# A nanobody against an XRE family transcriptional regulator

The target is an XRE family transcriptional regulator from Eubacteriales, possibly a single domain of it.

Target sequence: MSLSIELAIKKYLADRGIRQSFVSEKCGFTKQKMYAITSGKQKVTADEYGLICEAVGVPYDYFYNAVSDNNVL

Starting nanobody sequence: EVQLQESGGGLVQAGGSLRLSCAASGSSISDYTVGWYRQAPGKQREVVAVITTGGKTLYVDSVKGRFTISRDNAKNTVYLQMNSLKPEDTAVYYCNVRSSTYRGSEEWGKGTLVTVSS

A model of the two together, with the target as the first chain:
């Protein structure tokens, strides 16, 4: 129903065939942390969000703009 | 380079209201995503509210319905209206600007203390 920041990141990676391991390596995350974020088990922090945007090469407000109804972080 | 100055923090009783301001100088913030963050003692700094360059607002669940982020580009200032304050809102509040491009800069304010007493 609502697209969260974490699910928007997951969808972006899946749609473009970007491996989560590629993103975790560029961000300095463990694979476990990256999976927890993209599976919705862990909220992305503001610092982690910025690192993910840099890793995939999108503007900093890209995933904020992808959030649907309720506008919840 | 953007420079940020927060103001409006202080001591307030639970149920009260405060309005935080973040005045920017050096350049216009109209092309920046602006956020308010807070850090309670012993905790990591957490996002509270974000307003995008297009004016979309987002809030963490714990403050949604109580806090309102807004911007006034003519005054180069961003606000956080905080209503129905609770002791758990006690923290140092920081404003942050991030360029909307992935190569843009990020700047933080010095922070303003909000203390909510029962």
């Amino acid at each position: 129903m609502s697209l969260s920041i974490e699910l928007a990141i997951k969808k972006y990676l899946a749609d473009r065939g970007i491996r989560q391991s590629f993103v975790s390596e560029k961000c300095g995350f463990t694979k476990q942390k990256m999976y927890a974020i993209t599976s919705g088990k862990q909220k992305v922090t503001a610092d982690e969000y910025g690192l993910i945007c840099e890793a995939v090469g999108v503007p900093y407000d890209y995933f904020y703009n992808a959030v649907s109804d309720n506008n919840v972080l | 380079e953007v420079q940020l100055q927060e103001s409006g923090g202080g001591l307030v009783q639970a149920g009260g209201s405060l309005r935080l301001s973040c005045a920017a100088s050096g350049s216009s913030i109209s092309d920046y995503t602006v956020g308010w963050y807070r850090q309670a003692p012993g905790k990591q700094r957490e996002v509270v509210a974000v307003i995008t360059t297009g004016g979309k607002t987002l809030y963490v669940d714990s403050v949604k319905g109580r806090f309102t982020i807004s911007r006034d580009n003519a005054k180069n200032t961003v606000y956080l209206q905080m209503n129905s304050l609770k002791p758990e809102d006690t923290a140092v509040y920081y404003c942050n600007v991030r360029s909307s491009t992935y190569r843009g800069s990020e700047e933080w304010g010095k922070g303003t203390l909000v203390t909510v007493s029962s």

Residues are numbered sequentially along each chain, not by an antibody scheme. All structures here are modeled, so every effect on binding is a prediction rather than a measurement.

The starting nanobody sits against the target's C-terminal region. Its CDR2 lies along the helix bearing the target's Asp61, Tyr64 and Asn65 and continues beside the tail that ends at Leu73. CDR3 meets the target's Tyr60, CDR1 reaches its Tyr64, and the framework touches its Ala46 and tail.

Each step mutates the template, meaning the best design so far, and is compared with it. Residues belong to the nanobody unless assigned to the target.

## CDR3 beside the target's Tyr60

Step 1. What happens in CDR3 with lysine in place of Arg98, aspartate in place of Ser100 and threonine in place of Tyr102?

Prediction: Binding is reduced, and the template stays. Arg98 originally rests against the target's Tyr60, Ser100 makes a backbone hydrogen bond with it, and Tyr102 grazes it. The mutant cannot be placed reliably, so its contacts are unknown and no single mutation can be blamed.

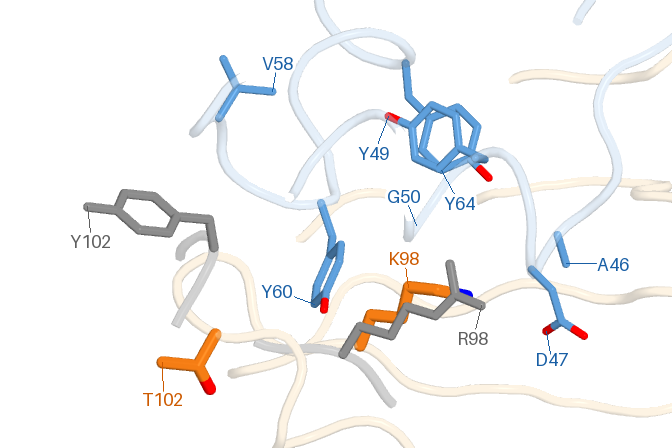
Lysine in place of Arg98 and threonine in place of Tyr102 near the target's Tyr60 and Tyr64, with old side chains gray, new ones orange and target residues blue. Throughout, dashed lines are the polar contacts of just the one model drawn; some don't hold up in repeat predictions, and the text doesn't count them.

## CDR2 along the target's helix and tail

Step 2. What does serine in place of Tyr59 do in CDR2?

Prediction: Binding is essentially unchanged, and the template keeps tyrosine. Both residues hydrogen-bond through their backbone to the target's Asn71 and Leu73, which probably makes the ring dispensable. Val60 takes over from Val50 in touching the target's Leu73.

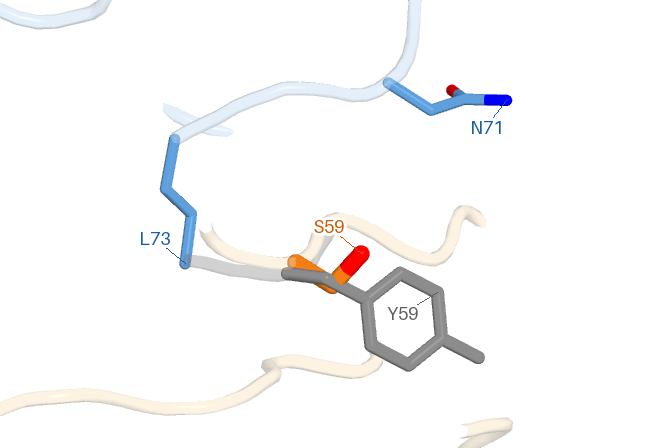
Serine in place of Tyr59, with the target's Asn71 and Leu73.

Step 3. How does aspartate in place of the neighboring Leu58 fare?

Prediction: It diminishes binding and is dropped. Leucine nestles among the target's Tyr64, Val67, Asn71 and Leu73. The mutant has no dependable modeled position, but a short, charged side chain is plausibly a poor fit for this largely nonpolar patch.

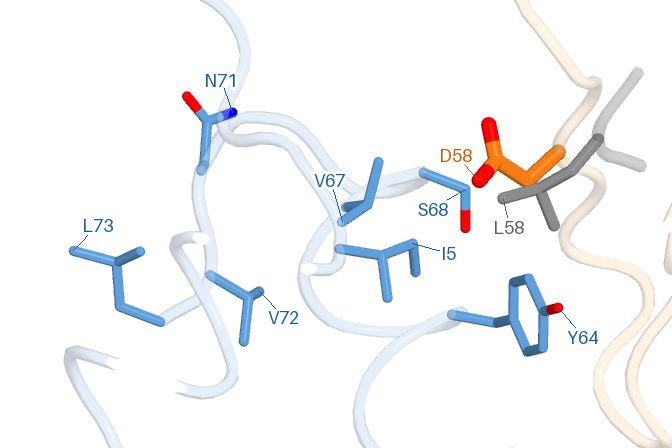
Aspartate in place of Leu58, with the target's Tyr64, Val67, Asn71 and Leu73.

Step 4. What follows from serine in place of Thr52 and valine in place of Tyr59 in CDR2, with leucine in place of Ser100 in CDR3?

Prediction: Binding is reduced, so none is kept. In the template, Thr52 touches the target's Asp61 and Asn65, while the other two residues form backbone hydrogen bonds to its tail and Tyr60. The mutant's placement is too uncertain to reveal a cause.

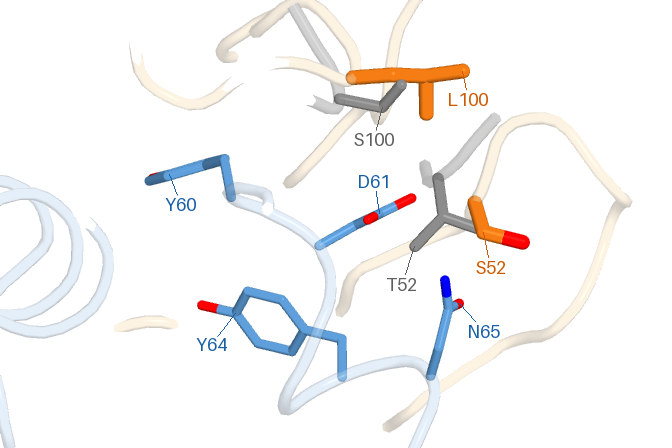
Serine in place of Thr52 and leucine in place of Ser100, with the target's Tyr60, Asp61, Tyr64 and Asn65.

Step 5. What is the effect of leucine in place of Thr52?

Prediction: Binding is greatly improved, and this becomes the template. Where threonine meets the target's Asp61 and Asn65, leucine lies against its Tyr64. A larger hydrocarbon side chain probably covers that aromatic ring well.

The surroundings shift too. Thr33 moves from the target's Tyr64 to its Asp61, framework Tyr37 gains a hydrogen bond to that Tyr64, and Gln44 reaches the target's Thr45. The gain comes despite the loss of Thr53's hydrogen bond to the target's Asp61.

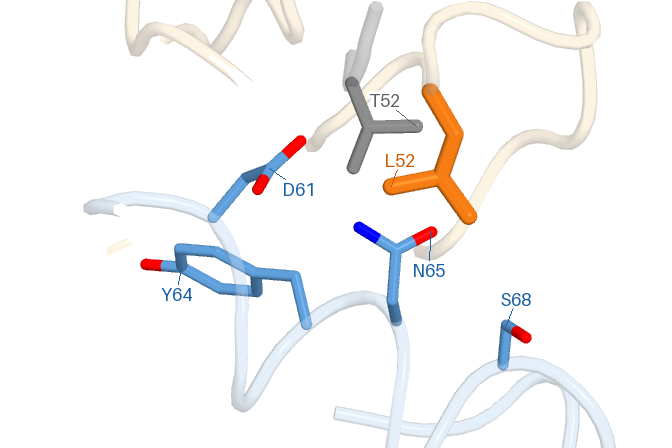
Leucine in place of Thr52, with the target's Asp61, Tyr64, Asn65 and Ser68.

## CDR3 facing the target's Pro59 to Tyr64

Step 6. What comes of proline in place of Ser99?

Prediction: Binding is reduced, and serine stays. Serine only skims the target's Pro59, Tyr60 and Asp61. Proline presses on that Tyr60, and Arg98 gains a hydrogen bond to the backbone of the target's Ala46. These added contacts do not explain the loss; proline may constrain the loop unfavorably.

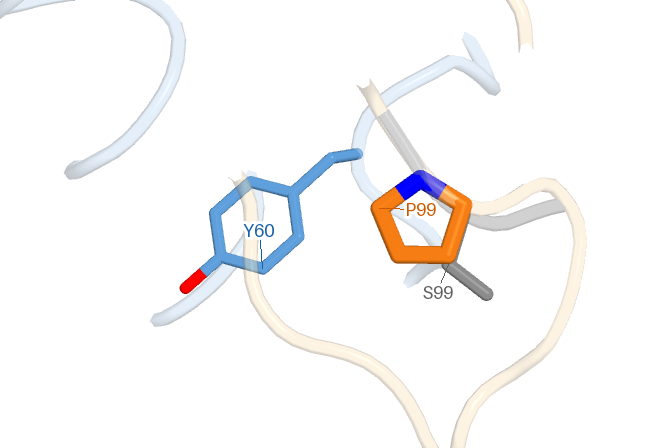
Proline in place of Ser99, with the target's Tyr60.

Step 7. How does the complex respond to methionine in place of Arg98?

Prediction: This strongly boosts binding and is carried forward. Arginine lies against the target's Tyr49, Tyr60, Asp61 and Tyr64, and methionine keeps all but Tyr49. A flexible, uncharged side chain likely suits these aromatic rings without the cost of partly burying a charge. Leu52 also picks up the target's Asn65 and Leu58 its Tyr64, while Tyr102 leaves its Val58 and Pro59.

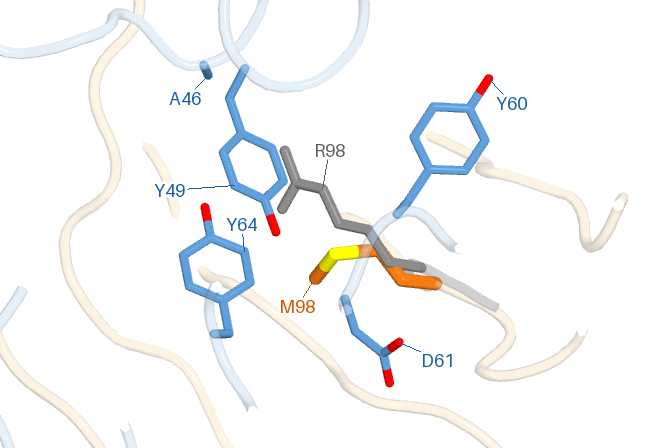
Methionine in place of Arg98, with the target's Tyr49, Tyr60, Asp61 and Tyr64.

Step 8. What about leucine in place of Ser99?

Prediction: Binding is reduced, and the template stands. Serine's light contact with the target's Pro59, Tyr60 and Asp61 shrinks to a brush with Tyr60. Tyr37 and Ser100 lose their hydrogen bonds to the target's Tyr64 and Asp61, and Glu106 leaves its Tyr60. The bulkier residue may unsettle the loop.

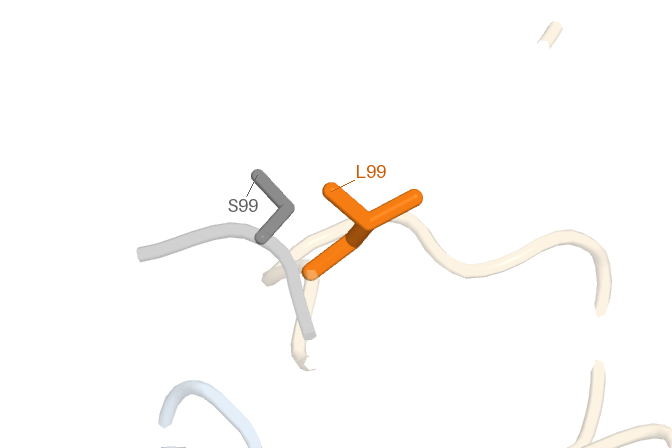
Leucine in place of Ser99, with no target residue close enough to be drawn.

Step 9. What does serine in place of Thr101 do?

Prediction: Binding stays about the same, and threonine is retained. Either residue only grazes the target's Pro59, so the methyl group seems to matter little.

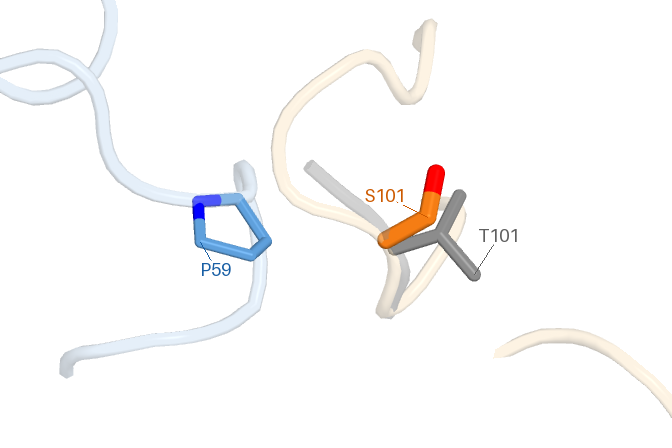
Serine in place of Thr101, with the target's Pro59.

## CDR2 and CDR3 around the target's tyrosines

Step 10. What results from alanine in place of Val50 in CDR2?

Prediction: Binding is sharply reduced, so valine remains. Valine sits against the target's Tyr64, whereas the mutant docks differently, with alanine against the target's Tyr60. Valine's branched side chain probably fills space needed to seat the nanobody.

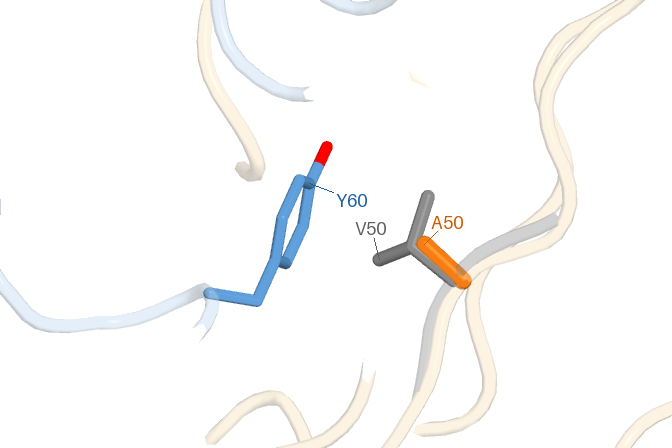
Alanine in place of Val50, with the target's Tyr60 and the old binder laid onto the new pose.

Step 11. What happens with lysine in place of Thr57 in CDR2, plus arginine in place of Met98 and serine in place of Glu106 in CDR3?

Prediction: Together they greatly diminish binding and are discarded. Position 57 just brushes the target's Asn71 either way. Arg98 forms a salt bridge with the target's Asp47 and a hydrogen bond to its Tyr60, but gives up methionine's contacts with its Asp61 and Tyr64. Ser106 loses glutamate's contact with that Tyr60, and framework Arg45 releases the target's Ala46. Step 7 makes the arginine a likely contributor, although it is not isolated here.

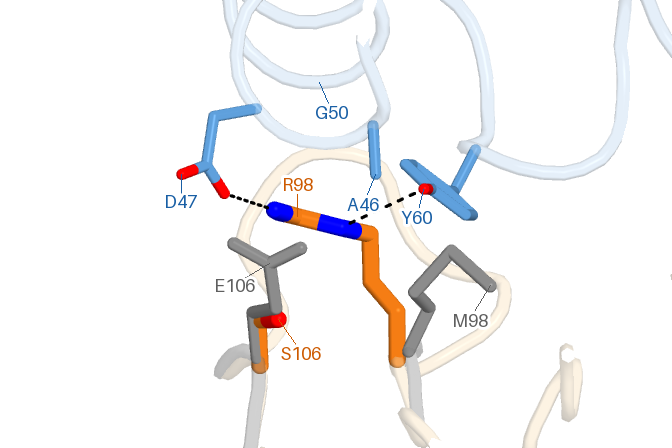
Arginine in place of Met98 and serine in place of Glu106, with the target's Ala46, Asp47 and Tyr60 and the old binder laid onto the new pose.

Step 12. How does glutamine in place of Leu52 fare in CDR2?

Prediction: Binding is much reduced, and leucine stays. Leucine covers the target's Tyr64 and Asn65, while the mutant has no trustworthy placement. Glutamine is similar in size but polar, so together with step 5 this suggests that the site favors nonpolar bulk.

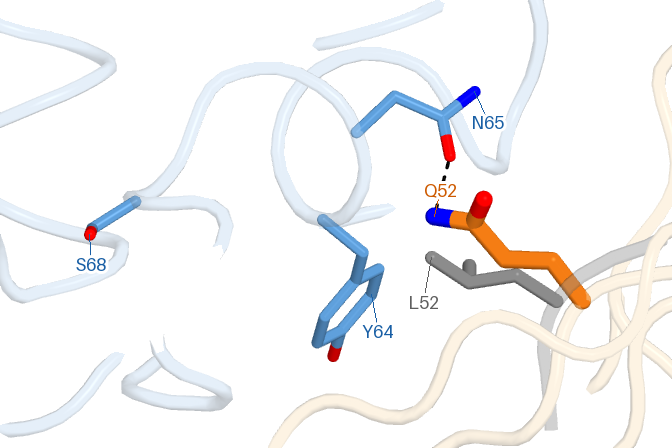
Glutamine in place of Leu52, with the target's Tyr64, Asn65 and Ser68.

## The rim of the interface

Step 13. What follows in CDR3 from serine in place of Thr101, tryptophan in place of Ser105 and valine in place of Glu106?

Prediction: Binding is improved, and all three enter the template. Contacts hardly change: position 101 still grazes the target's Pro59, position 105 skims its Tyr60, and position 106 rests on that tyrosine. Since Ser101 alone is neutral in step 9, the gain probably involves the other two. More nonpolar surface beside the ring may help, but neither can be credited separately.

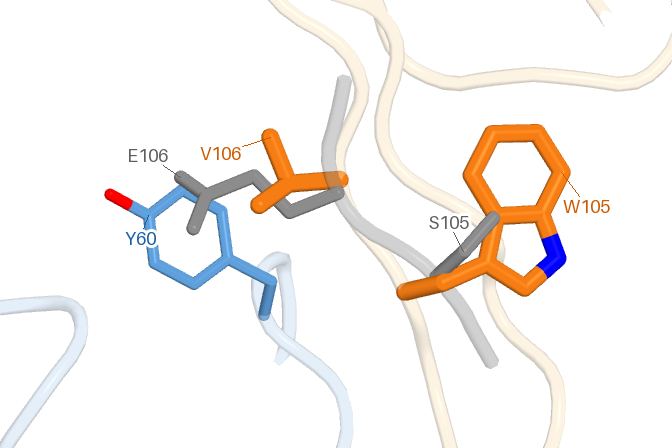
Tryptophan in place of Ser105 and valine in place of Glu106, with the target's Tyr60.

Step 14. What is the effect of serine in place of Thr53 in CDR2?

Prediction: Binding is effectively unchanged, and the template keeps threonine. Neither residue holds a lasting contact with the target, which fits the indifference to this small mutation.

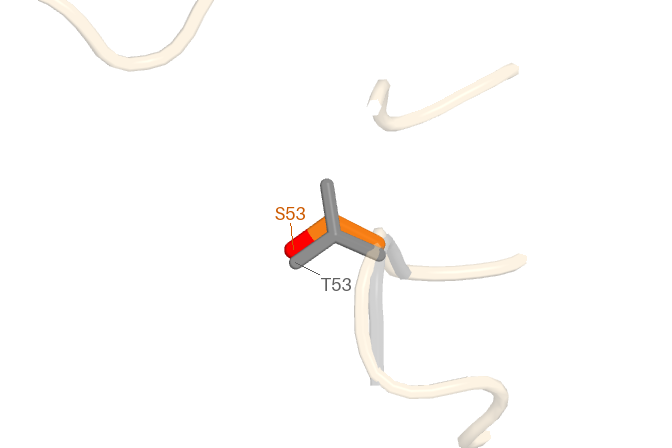
Serine in place of Thr53, with no target residue near enough to be drawn.

Step 15. What comes of valine in place of Ser99, arginine in place of Ser101 and asparagine in place of Tyr102, all in CDR3?

Prediction: The set diminishes binding and is not kept. Position 99 retains only a light touch on the target's Tyr60, position 101 leaves its Pro59, and position 102 has no stable contact either way. Trp105 replaces Val106 against that Tyr60, and Arg45 loses its salt bridge to the target's Asp47. The result agrees with the other mutations of Ser99, but cannot be assigned to valine alone.

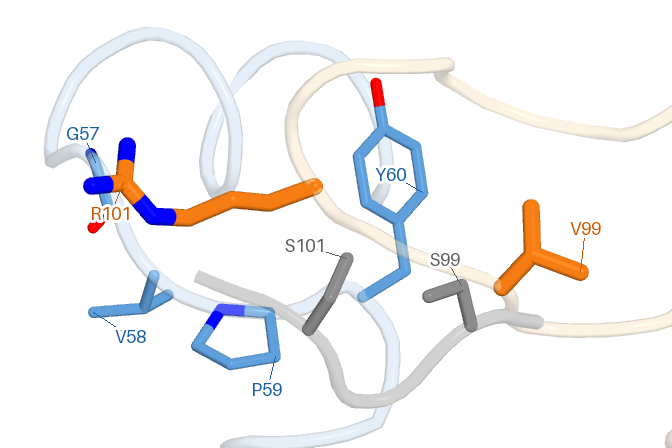
Valine in place of Ser99 and arginine in place of Ser101, with the target's Val58, Pro59 and Tyr60 and the old binder laid onto the new pose.

Step 16. What does isoleucine in place of Gly104 do in CDR3?

Prediction: Binding is greatly reduced, so glycine stays. Glycine brushes the target's Pro59, and isoleucine its Tyr60. Trp105 settles against that Tyr60 and Trp108 reaches the target's Ala46 and Asp47, but Val106 loses its contact and Tyr37 its hydrogen bond to the target's Tyr64. Glycine may permit a loop shape that a branched residue cannot adopt.

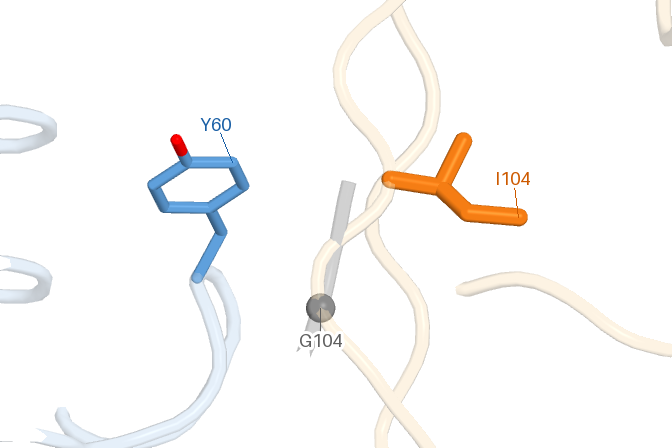
Isoleucine in place of Gly104, with the target's Tyr60 and the old binder laid onto the new pose.

Step 17. How does tyrosine in place of Asn96, at the base of CDR3, fare?

Prediction: It sharply diminishes binding and is dropped. Neither residue touches the target consistently, though Trp108 takes over from Arg45 against the target's Ala46. The contacts explain little; the large ring may crowd neighboring nanobody residues.

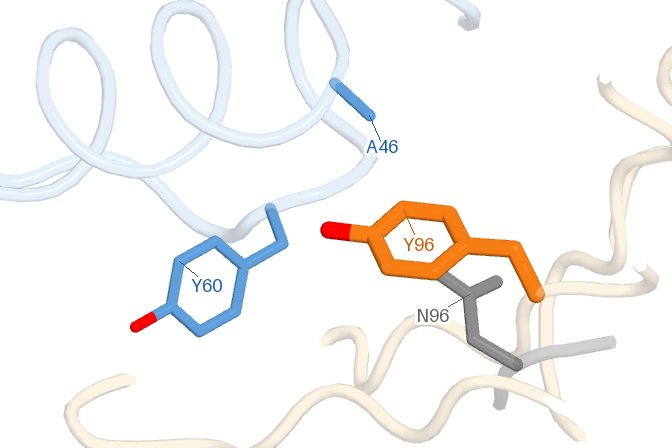
Tyrosine in place of Asn96, with the target's Ala46 and Tyr60.

## The assembled interface

The best design is the template from step 13. It carries leucine in place of Thr52, methionine in place of Arg98, serine in place of Thr101, tryptophan in place of Ser105 and valine in place of Glu106. Its interface is modeled with confidence, and predicted binding is greatly improved over the start.

Final sequence: EVQLQESGGGLVQAGGSLRLSCAASGSSISDYTVGWYRQAPGKQREVVAVILTGGKTLYVDSVKGRFTISRDNAKNTVYLQMNSLKPEDTAVYYCNVMSSSYRGWVEWGKGTLVTVSS

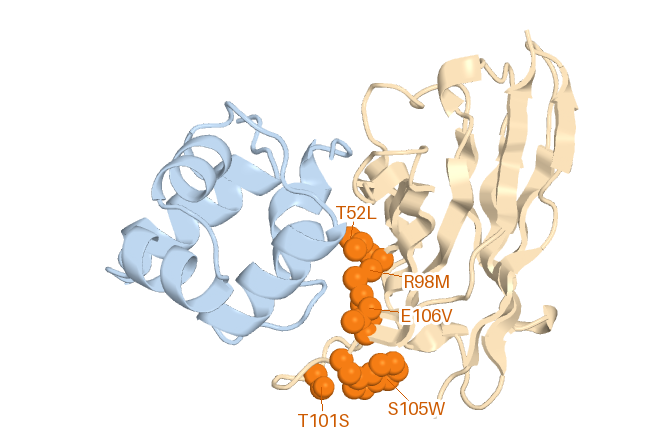
The whole final complex, with the target pale blue, the binder pale orange and side chains that differ from the start as orange spheres.

## What this target wants

The predictions favor nonpolar cover for the target's Tyr60 and Tyr64. Val50, Leu52 and Leu58 gather around the target's Tyr64, Met98 spans both rings, and Val106 meets its Tyr60, with Trp105 nearby. The clearest gains come from leucine at 52 and methionine at 98.

Polar contacts frame this core. Tyr37 hydrogen-bonds to the target's Tyr64, and Thr33 and Ser100 to its Asp61. Arg45 and Lys56 form salt bridges with the target's Asp47 and Asp69, while the backbone of Tyr59 holds its Leu73.

Serine is tolerated at 53, 59 and 101. The predictions argue against polar or charged residues at 52, 58 and 98, against shrinking Val50, and against adding bulk at Asn96, Ser99 or Gly104, which appear to matter despite little direct contact.